Notes on a minibinder against the OmpR/PhoB-type domain-containing protein from Alphaproteobacteria

Target sequence: MILDPDRHLCKWKEQVVKLTVTEFLMIKALILRPGHVKSRDQLMDAAYGESVFLDDRTIDSHIKRLRRKFRVIDPDFDQIETLYGIGYRYGND

Starting binder: SYISEAQVDLIERLFRENYEAIRPFVEAAGGSEEDVLRIVRRIARKNRKEPGVSAQYAAVAVMMRLYDRYGMYGSPEPYRAELSILRELRRQ

Predicted structure:
């Protein structure tokens, strides 16, 4: 995966993935430390800042949308993992 | 608890107050402010049917639909408007 924060550009397998700013901030937080679990609160803070409080369903909805966007390009995309009751992480590798 | 009718009105008011942040995308897609507010009302009222759903959750659901409807990707203005709406809903 290629992320360019200065251009808000995301690529997967040489193809552009069109992300909202919120989606970009969430995927950026996940890939910053691959294999490290981010809680829903940590992802909320990354996407919206500490001054905004939202319920967990908001984060789950964003993850679902991220997975769908990557799977349009790559149906086998599985790099965003759910750890039930804990949060989400990027990659095992 | 449920989103009240007063909260639906507040969500609509906040989206109206922040319309300028998304106007270029809406107009480029051939839409209008009235089209946006119709979407806002529909989604906010739909979320009234769900117990335990907050006004903030409903506002995010609106924004998710507007991003897709009007192709608002990578631009900071819709995101800043979203943050403004969410902060105001928390304060209320």
């Amino acid at each position: 995966m290629i992320l360019d924060p200065d251009r808000h550009l995301c690529k997967w397998k040489e193809q552009v993935v069109k992300l909202t700013v919120t989606e970009f901030l969430m995927i950026k937080a996940l890939i910053l430390r691959p294999g490290h679990v981010k809680s829903r609160d940590q992802l909320m803070d990354a996407a919206y800042g500490e001054s905004v409080f939202l319920d967990d369903r908001t984060i789950d909805s964003h993850i679902k949308r991220l997975r769908r966007k990557f799977r349009v390009i790559d149906p086998d995309f599985d790099q965003i993992e759910t750890l039930y009751g804990i949060g989400y992480r990027y990659g095992n590798d | 608890s449920y989103i009240s009718e007063a909260q639906v009105d507040l969500i609509e008011r906040l989206f109206r107050e922040n319309y300028e942040a998304i106007r270029p995308f809406v107009e480029a897609a051939g839409g209008s402010e009235e089209d946006v507010l119709r979407i806002v009302r529909r989604i906010a009222r739909k979320n009234r049917k769900e117990p335990g759903v907050s006004a903030q959750y409903a506002a995010v659901a609106v924004m998710m639909r507007l991003y897709d409807r009007y192709g608002m990707y990578g631009s900071p203005e819709p995101y800043r408007a979203e943050l403004s709406i969410l902060r105001e809903l928390r304060r209320q």

Everything below, structures and effects alike, was computed by a structure prediction model rather than measured, and may not reflect real binding.

1. Step 1 made the mutations R65->Y/P78->V/E82->D. They were predicted to leave the binder's hold on the target far looser than in the parent (the best design so far, here the starting one). R65 on helix 3 and P78 on helix 4 had touched nothing steadily, and E82 on helix 4 had only grazed the target's T22 and Y48. The model found no trustworthy placement for the variant, and such slight old contacts don't explain so large a drop. The parent stayed.

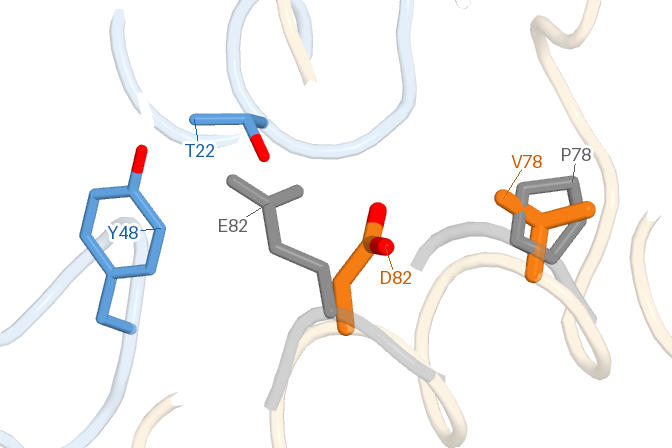
Binder mutations E82->D and P78->V (old side chains gray, new ones orange) near target residues T22 and Y48 (blue), with the variant laid onto the earlier design's pose. Throughout, dashed lines are the polar contacts of just the one model drawn; only those that persist from model to model count as bonds in the text.

2. Step 2 made Y57->Q/V60->L. Binding was predicted to worsen greatly. Both residues sit on helix 3: Y57 had lain against the target's D55, R57 and T58, and V60 against L54 and T58. The variant's docking could not be modelled with confidence, so there were no new contacts to compare. Leucine is bulkier than valine and may have fitted poorly, but the pair was not separated. The parent stayed.

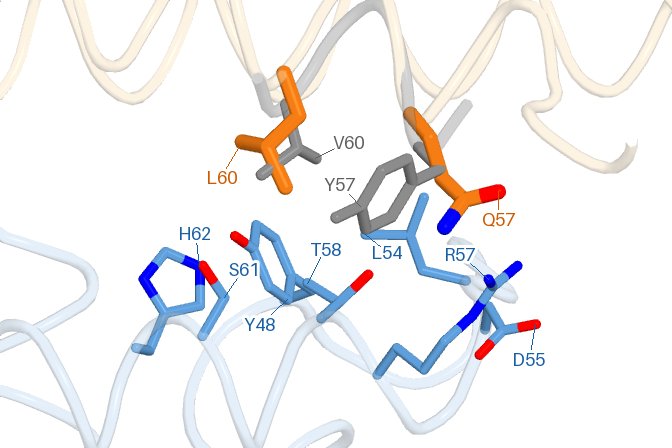
Binder mutations Y57->Q and V60->L beside target residues L54, D55, R57 and T58.

3. Step 3 made Y57->I/Y67->R/M72->Q. Together they seemed, in the prediction, to hurt binding badly. Y57 had covered the target's D55, R57 and T58, Y67 further along helix 3 had rested on T20, and M72 in the following loop had made only slight contact with T20. No reliable pose came back. One possible reason is that isoleucine cannot replace the aromatic, partly polar face of tyrosine. The parent was kept.

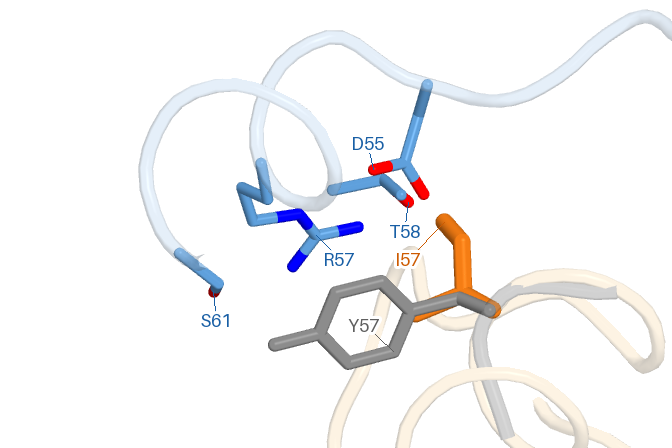
Binder mutation Y57->I near target residues D55, R57, T58 and S61, with the variant laid onto the earlier design's pose.

4. Step 4 made Y57->S/Y79->D. The change was predicted to do great harm. Y79 on helix 4 had packed against the target's V21 and L25, while its side chain hydrogen-bonded to the backbone of A47. Y57 had its usual contacts with D55, R57 and T58. The variant had no dependable pose; a likely factor is that aspartate would put a charge against the nonpolar V21 and L25. The parent was unchanged.

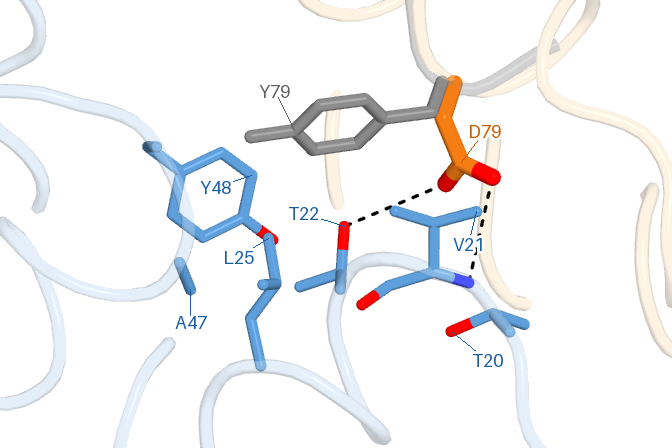
Binder mutation Y79->D beside target residues V21, T22, L25, A47 and Y48.

5. Step 5 made Y57->W/Y79->K/L86->K. The binder's hold was predicted to be far looser than the parent's. Besides the two tyrosines, this step altered L86 on helix 4, which had packed on the target's Y48, V52 and L54. The model could not place the variant convincingly. Two lysines replacing residues that met largely nonpolar surface probably cost more than they gave, though no single mutation can be blamed. The parent stayed.

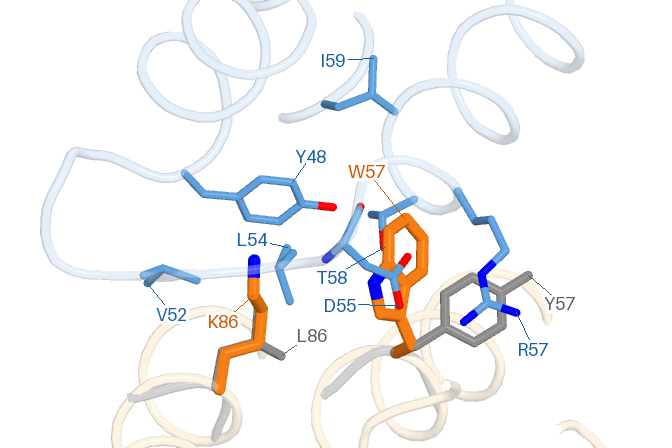
Binder mutations Y57->W and L86->K near target residues Y48, V52, L54, D55, R57 and T58, with the variant laid onto the earlier design's pose.

6. Step 6 made P76->D/R87->L. Binding was predicted to hold at about the parent's level. At the start of helix 4, residue 76 grazed the target's V21 before and after. Further along, R87 had hydrogen-bonded to S51, whereas L87 packed on S51 and V52. The new nonpolar contact may have made up for the lost hydrogen bond. With no gain, neither mutation was carried forward.

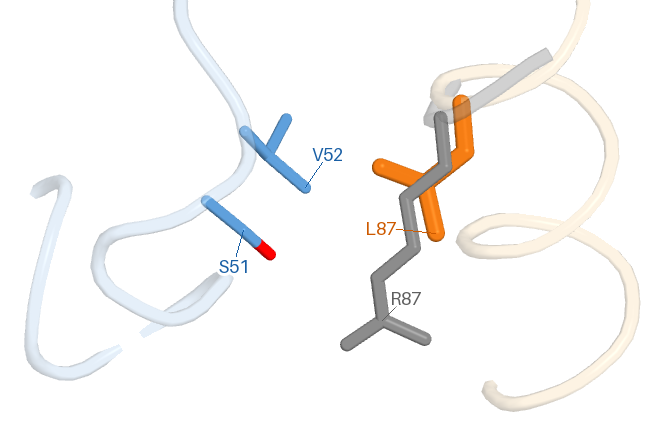
Binder mutation R87->L beside target residues S51 and V52.

7. Step 7 made Q56->W/Y79->F. The pair seemed, by prediction, to hurt binding severely. Q56 on helix 3 had packed on the target's L54. Y79 had combined packing on V21 and L25 with a hydrogen bond to the backbone of A47. No pose could be trusted for the variant. Phenylalanine keeps the ring but lacks the hydroxyl, so losing that hydrogen bond may have mattered; the large tryptophan is an equally open suspect. The parent stayed.

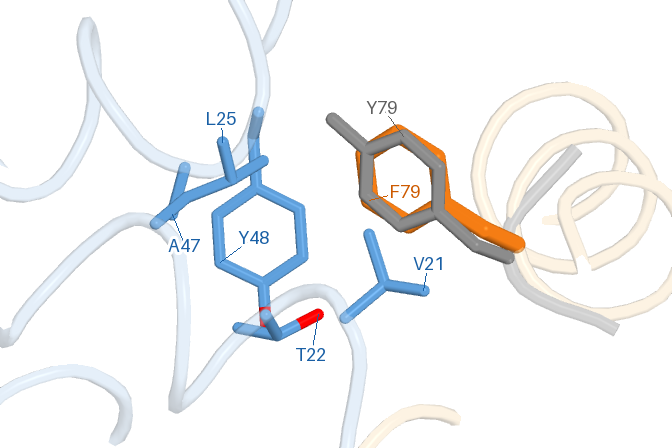
Binder mutation Y79->F beside target residues V21, T22, L25, A47 and Y48.

8. Step 8 made D68->K/Y73->E. The change was predicted to be strongly harmful. D68 on helix 3 had formed a salt bridge with the target's R65, and Y73 in the loop had packed on K18, L19 and T20. The variant gave no clear pose. Lysine at 68 would set positive charge against positive R65, a plausible cause, though Y73->E came with it. The parent was kept.

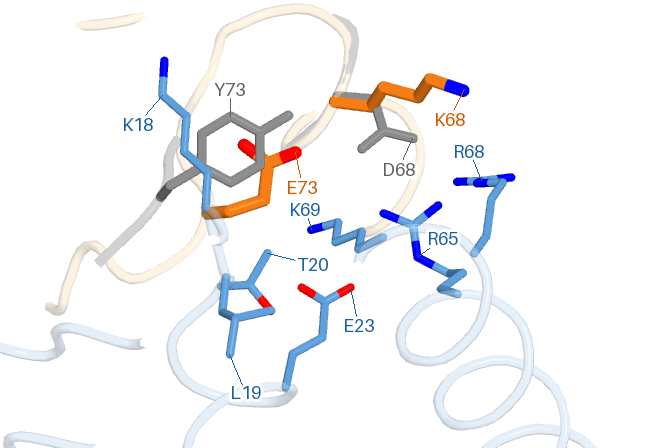
Binder mutations Y73->E and D68->K near target residues K18, L19, T20 and R65, with the variant laid onto the earlier design's pose.

9. Step 9 made Y67->Q/G74->Q. The binder was predicted to hold the target tighter than the parent did. Q67 still packed on the target's T20. In the loop, G74 had offered only a backbone-to-backbone hydrogen bond with L19; Q74 kept it, while its side chain hydrogen-bonded to the backbone of R7 and packed on H8. Y79 also gained packing on T22. Glycine has no side chain to reach with, so the added contacts at 74 probably helped, although the two mutations were not tested apart. Both were carried into the new parent.

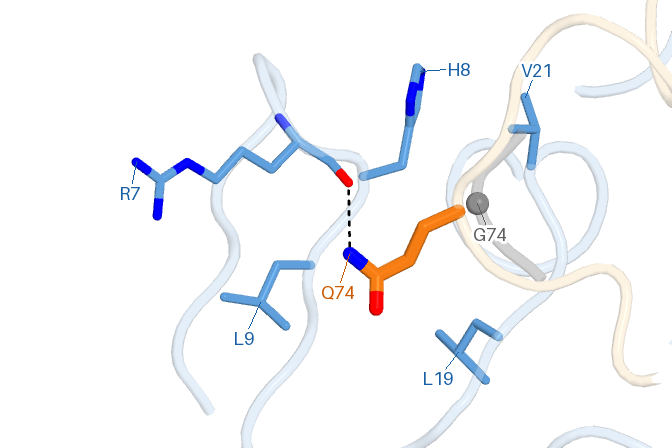
Binder mutation G74->Q beside target residues R7, H8, L9 and L19.

10. Step 10 made V60->L/E82->Q/R90->H. Binding was predicted to worsen greatly. V60 had packed on the target's L54, E82 had brushed T22 and Y48, and R90 near the end of helix 4 had packed on S51 and hydrogen-bonded to its backbone. The variant had no confident placement. The loss of arginine's hydrogen bond is one possible reason, but three mutations came together. The parent stayed.

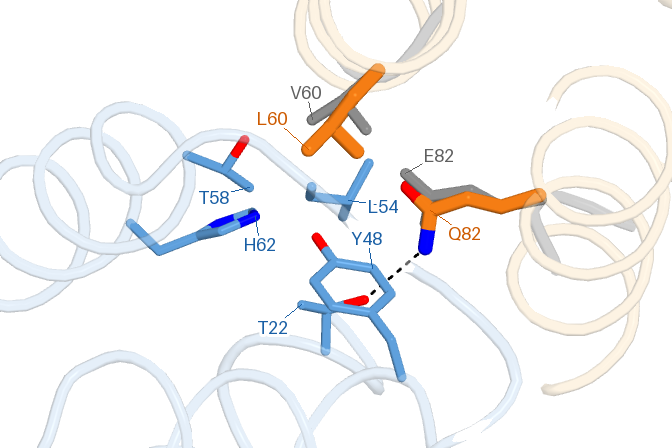
Binder mutations V60->L and E82->Q beside target residues T22, Y48, L54 and T58.

11. Step 11 made Y57->Q/A61->D. In the prediction, the pair seemed to help binding. Y57 had packed on the target's R57 and T58; the side chain of Q57 instead hydrogen-bonded to T58 and to the backbone of D55. Residue 61, also on helix 3, had no steady contact either way, and Q56 lost its packing on L54. An amide probably suits this polar patch, though a part for A61->D cannot be excluded. Both mutations joined the parent.

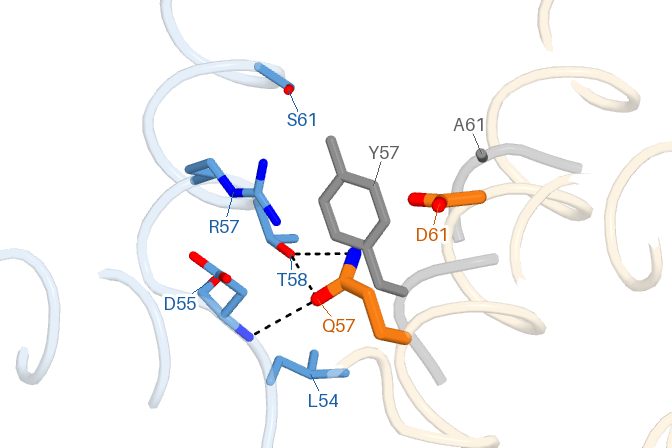
Binder mutations Y57->Q and A61->D near target residues L54, D55, R57, T58 and S61.

12. Step 12 made S54->T/V62->I/Q74->D. The change was predicted to hurt. Residue 54 only skimmed the target's F53 before and after, and residue 62 touched nothing steadily. D74 kept the backbone pairing with L19 and hydrogen-bonded to H8 through its side chain, but lost the hydrogen bond to R7's backbone and the packing on H8 and L9. Aspartate is shorter than glutamine, which probably limited its reach. Y73 gained packing on T20, without rescuing the variant. The parent stayed.

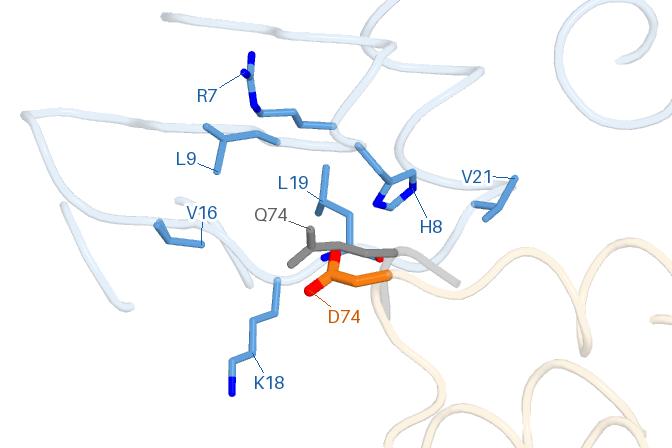
Binder mutation Q74->D beside target residues R7, H8, L9 and L19.

13. Step 13 made V60->L/E82->Q. The binder's hold was predicted to be looser than the parent's. Locally the contacts grew: L60 kept the target's Y48 and L54 and added T58, and Q82 hydrogen-bonded to T22. Y73 also packed on T20. Elsewhere, Q57 lost its hydrogen bond to D55's backbone, M64 its packing on S61, and Y79 its packing on A47. The bulkier leucine may have disturbed its neighbors. The parent was unchanged.

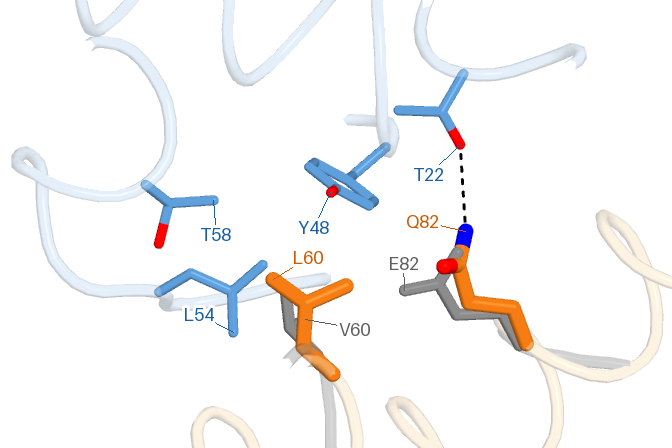
Binder mutations V60->L and E82->Q beside target residues T22, Y48, L54 and T58.

14. Step 14 made Q57->Y/Y79->E. Binding was predicted to worsen greatly. The first mutation restored the original tyrosine, giving up a glutamine that had hydrogen-bonded to the target's T58 and D55 backbone. The second replaced a tyrosine packed among V21, T22, L25 and A47. No usable pose emerged. Glutamate's charge was probably unwelcome in that mostly nonpolar pocket, but the two effects cannot be split. The parent stayed.

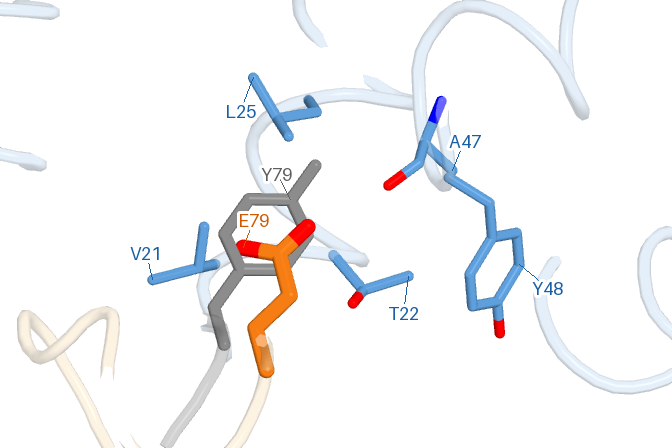
Binder mutation Y79->E beside target residues V21, T22, L25, A47 and Y48.

15. Step 15 made M64->E/E82->D. Together they seemed, by prediction, to hurt binding badly. M64 on helix 3 had packed on the target's S61, H62 and R65; E64 packed on and hydrogen-bonded to H62 alone. D82 lost even the light touch on T22 and Y48. Q74 gained a hydrogen bond to H8's backbone. Swapping a flexible nonpolar chain for a charged one probably cost coverage of the target's helix. The parent was kept.

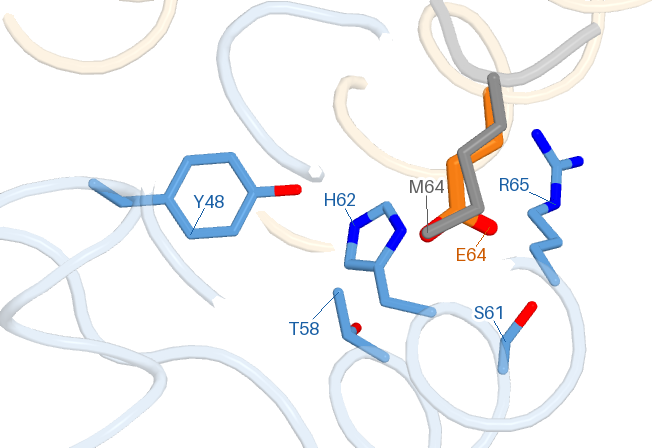
Binder mutation M64->E beside target residues S61, H62 and R65.

16. Step 16 made Q56->F/L83->A. The change was predicted to do serious damage. The side chain of Q56 had hydrogen-bonded to the backbone of the target's F53; F56 packed on V52 instead. On helix 4, L83 had packed on Y48, and A83 reached nothing steadily, probably because it is too small. Q74 also lost its contacts with R7 and H8. The parent stayed.

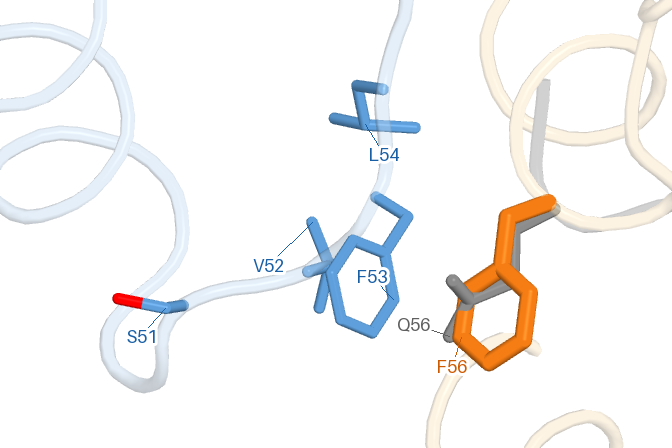
Binder mutation Q56->F beside target residues S51, V52, F53 and L54.

17. Step 17 made P78->V/E82->Q/R90->H. The binder was predicted to hold the target tighter than the parent did. Residue 78 again had no steady contact. Q82 gained a hydrogen bond to the target's T22, where E82 had only grazed it. H90 kept the packing on S51 and F53 but lost arginine's hydrogen bond to S51's backbone, and Q74 lost a backbone hydrogen bond to H8. The neutral amide at 82 may account for part of the gain, which was not traced to one mutation. All three were carried forward.

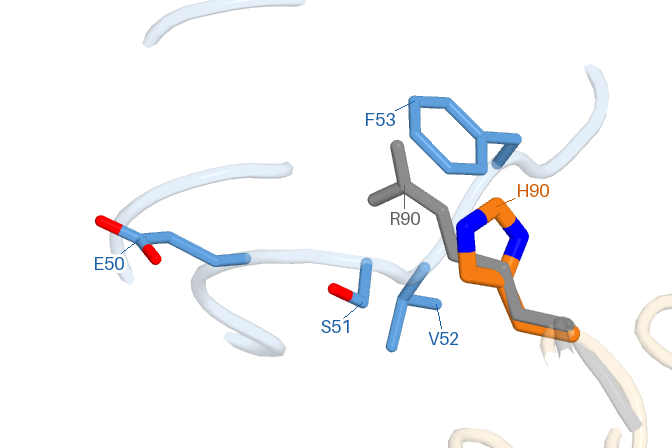
Binder mutation R90->H beside target residues E50, S51, V52 and F53.

18. Step 18 made P76->T/R87->Q. Binding was predicted to worsen. T76 skimmed the target's H8 and V21 just as proline had. R87 had lightly touched Y48, E50 and S51; the shorter Q87 touched only S51, probably for want of reach. Q56 lost its hydrogen bond to S51's backbone, and H90 its packing on S51. The parent stayed.

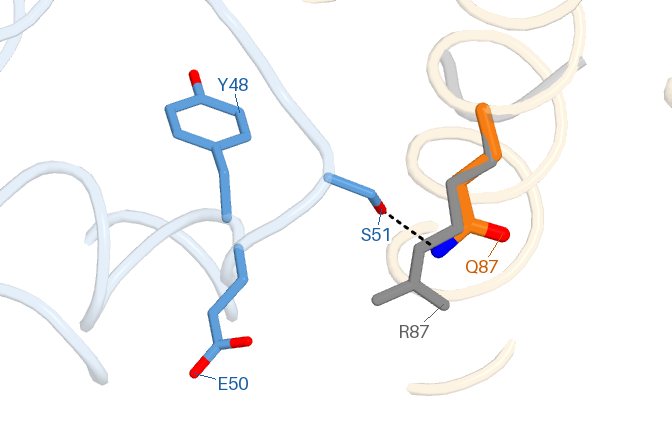
Binder mutation R87->Q beside target residues Y48, E50 and S51.

19. Step 19 made M64->D/P76->D/H90->R. Together they seemed, in the prediction, to hurt binding badly. D64 kept contact with the target's R65 but lost H62, while D76 gained a hydrogen bond to H8. R90, the original residue, regained its hydrogen bond to S51's backbone and still packed on S51 and F53. Hydrogen bonds from Q56 to S51's backbone and from Q82 to T22 disappeared. The short, charged aspartate at 64 probably covered the target less well than methionine. The parent was kept.

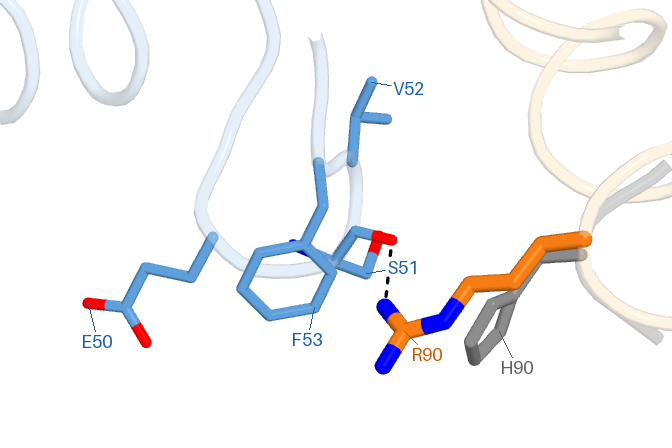
Binder mutation H90->R beside target residues E50, S51, V52 and F53.

The best design was therefore the one from step 17, carrying Y57->Q, A61->D, Y67->Q, G74->Q, P78->V, E82->Q and R90->H. Its hold was predicted to be far tighter than the starting design's, with a confidently modelled interface.

Final binder: SYISEAQVDLIERLFRENYEAIRPFVEAAGGSEEDVLRIVRRIARKNRKEPGVSAQQAAVDVMMRLQDRYGMYQSPEVYRAQLSILRELHRQ

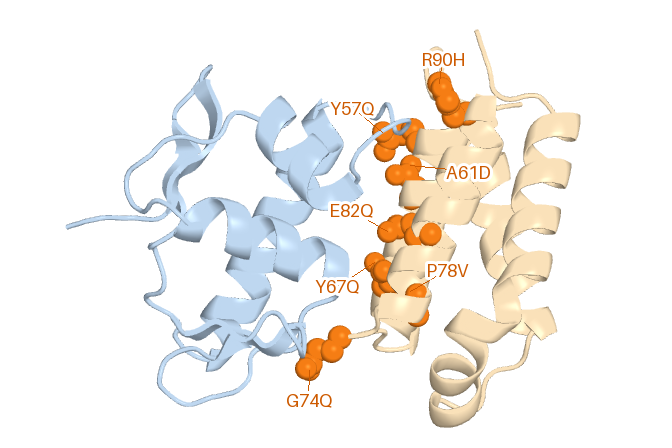
The whole final complex, with the target in pale blue, the binder in pale orange and the side chains that differ from the start as orange spheres.

What this target wants from a binder

The predictions favor a nonpolar core on helices 3 and 4. Tyrosine at 79 looks the most demanding: it packs on the target's V21, T22 and L25 and hydrogen-bonds to A47's backbone, and every step that replaced it (with D, K, F or E) fared far worse, always alongside another mutation. L83 and L86 cover Y48, and M64 covers H62 and R65; alanine at 83, lysine at 86 and acids at 64 all appeared in steps that fell sharply. Valine at 60 looks safer than leucine, which was present in three losing steps.

Around that core, the predictions favor polar side chains that reach the target's backbone and hydroxyl groups: glutamine at 57 for D55 and T58, at 74 for R7, and at 82 for T22. Glutamine at 56 looks better than a large aromatic. Context matters, since glutamine at 57 or 82 also appeared in losing steps, each time with leucine at 60.

Charge should oppose the target's. Aspartate at 68 pairs with R65, and lysine there is best avoided. Y73 suits K18 and L19 better than glutamate seems to, though that was tested only together with the lysine at 68. The edge of helix 4 is less settled: leucine at 87 made little difference, and histidine at 90 came in with a gain that cannot be credited to it alone.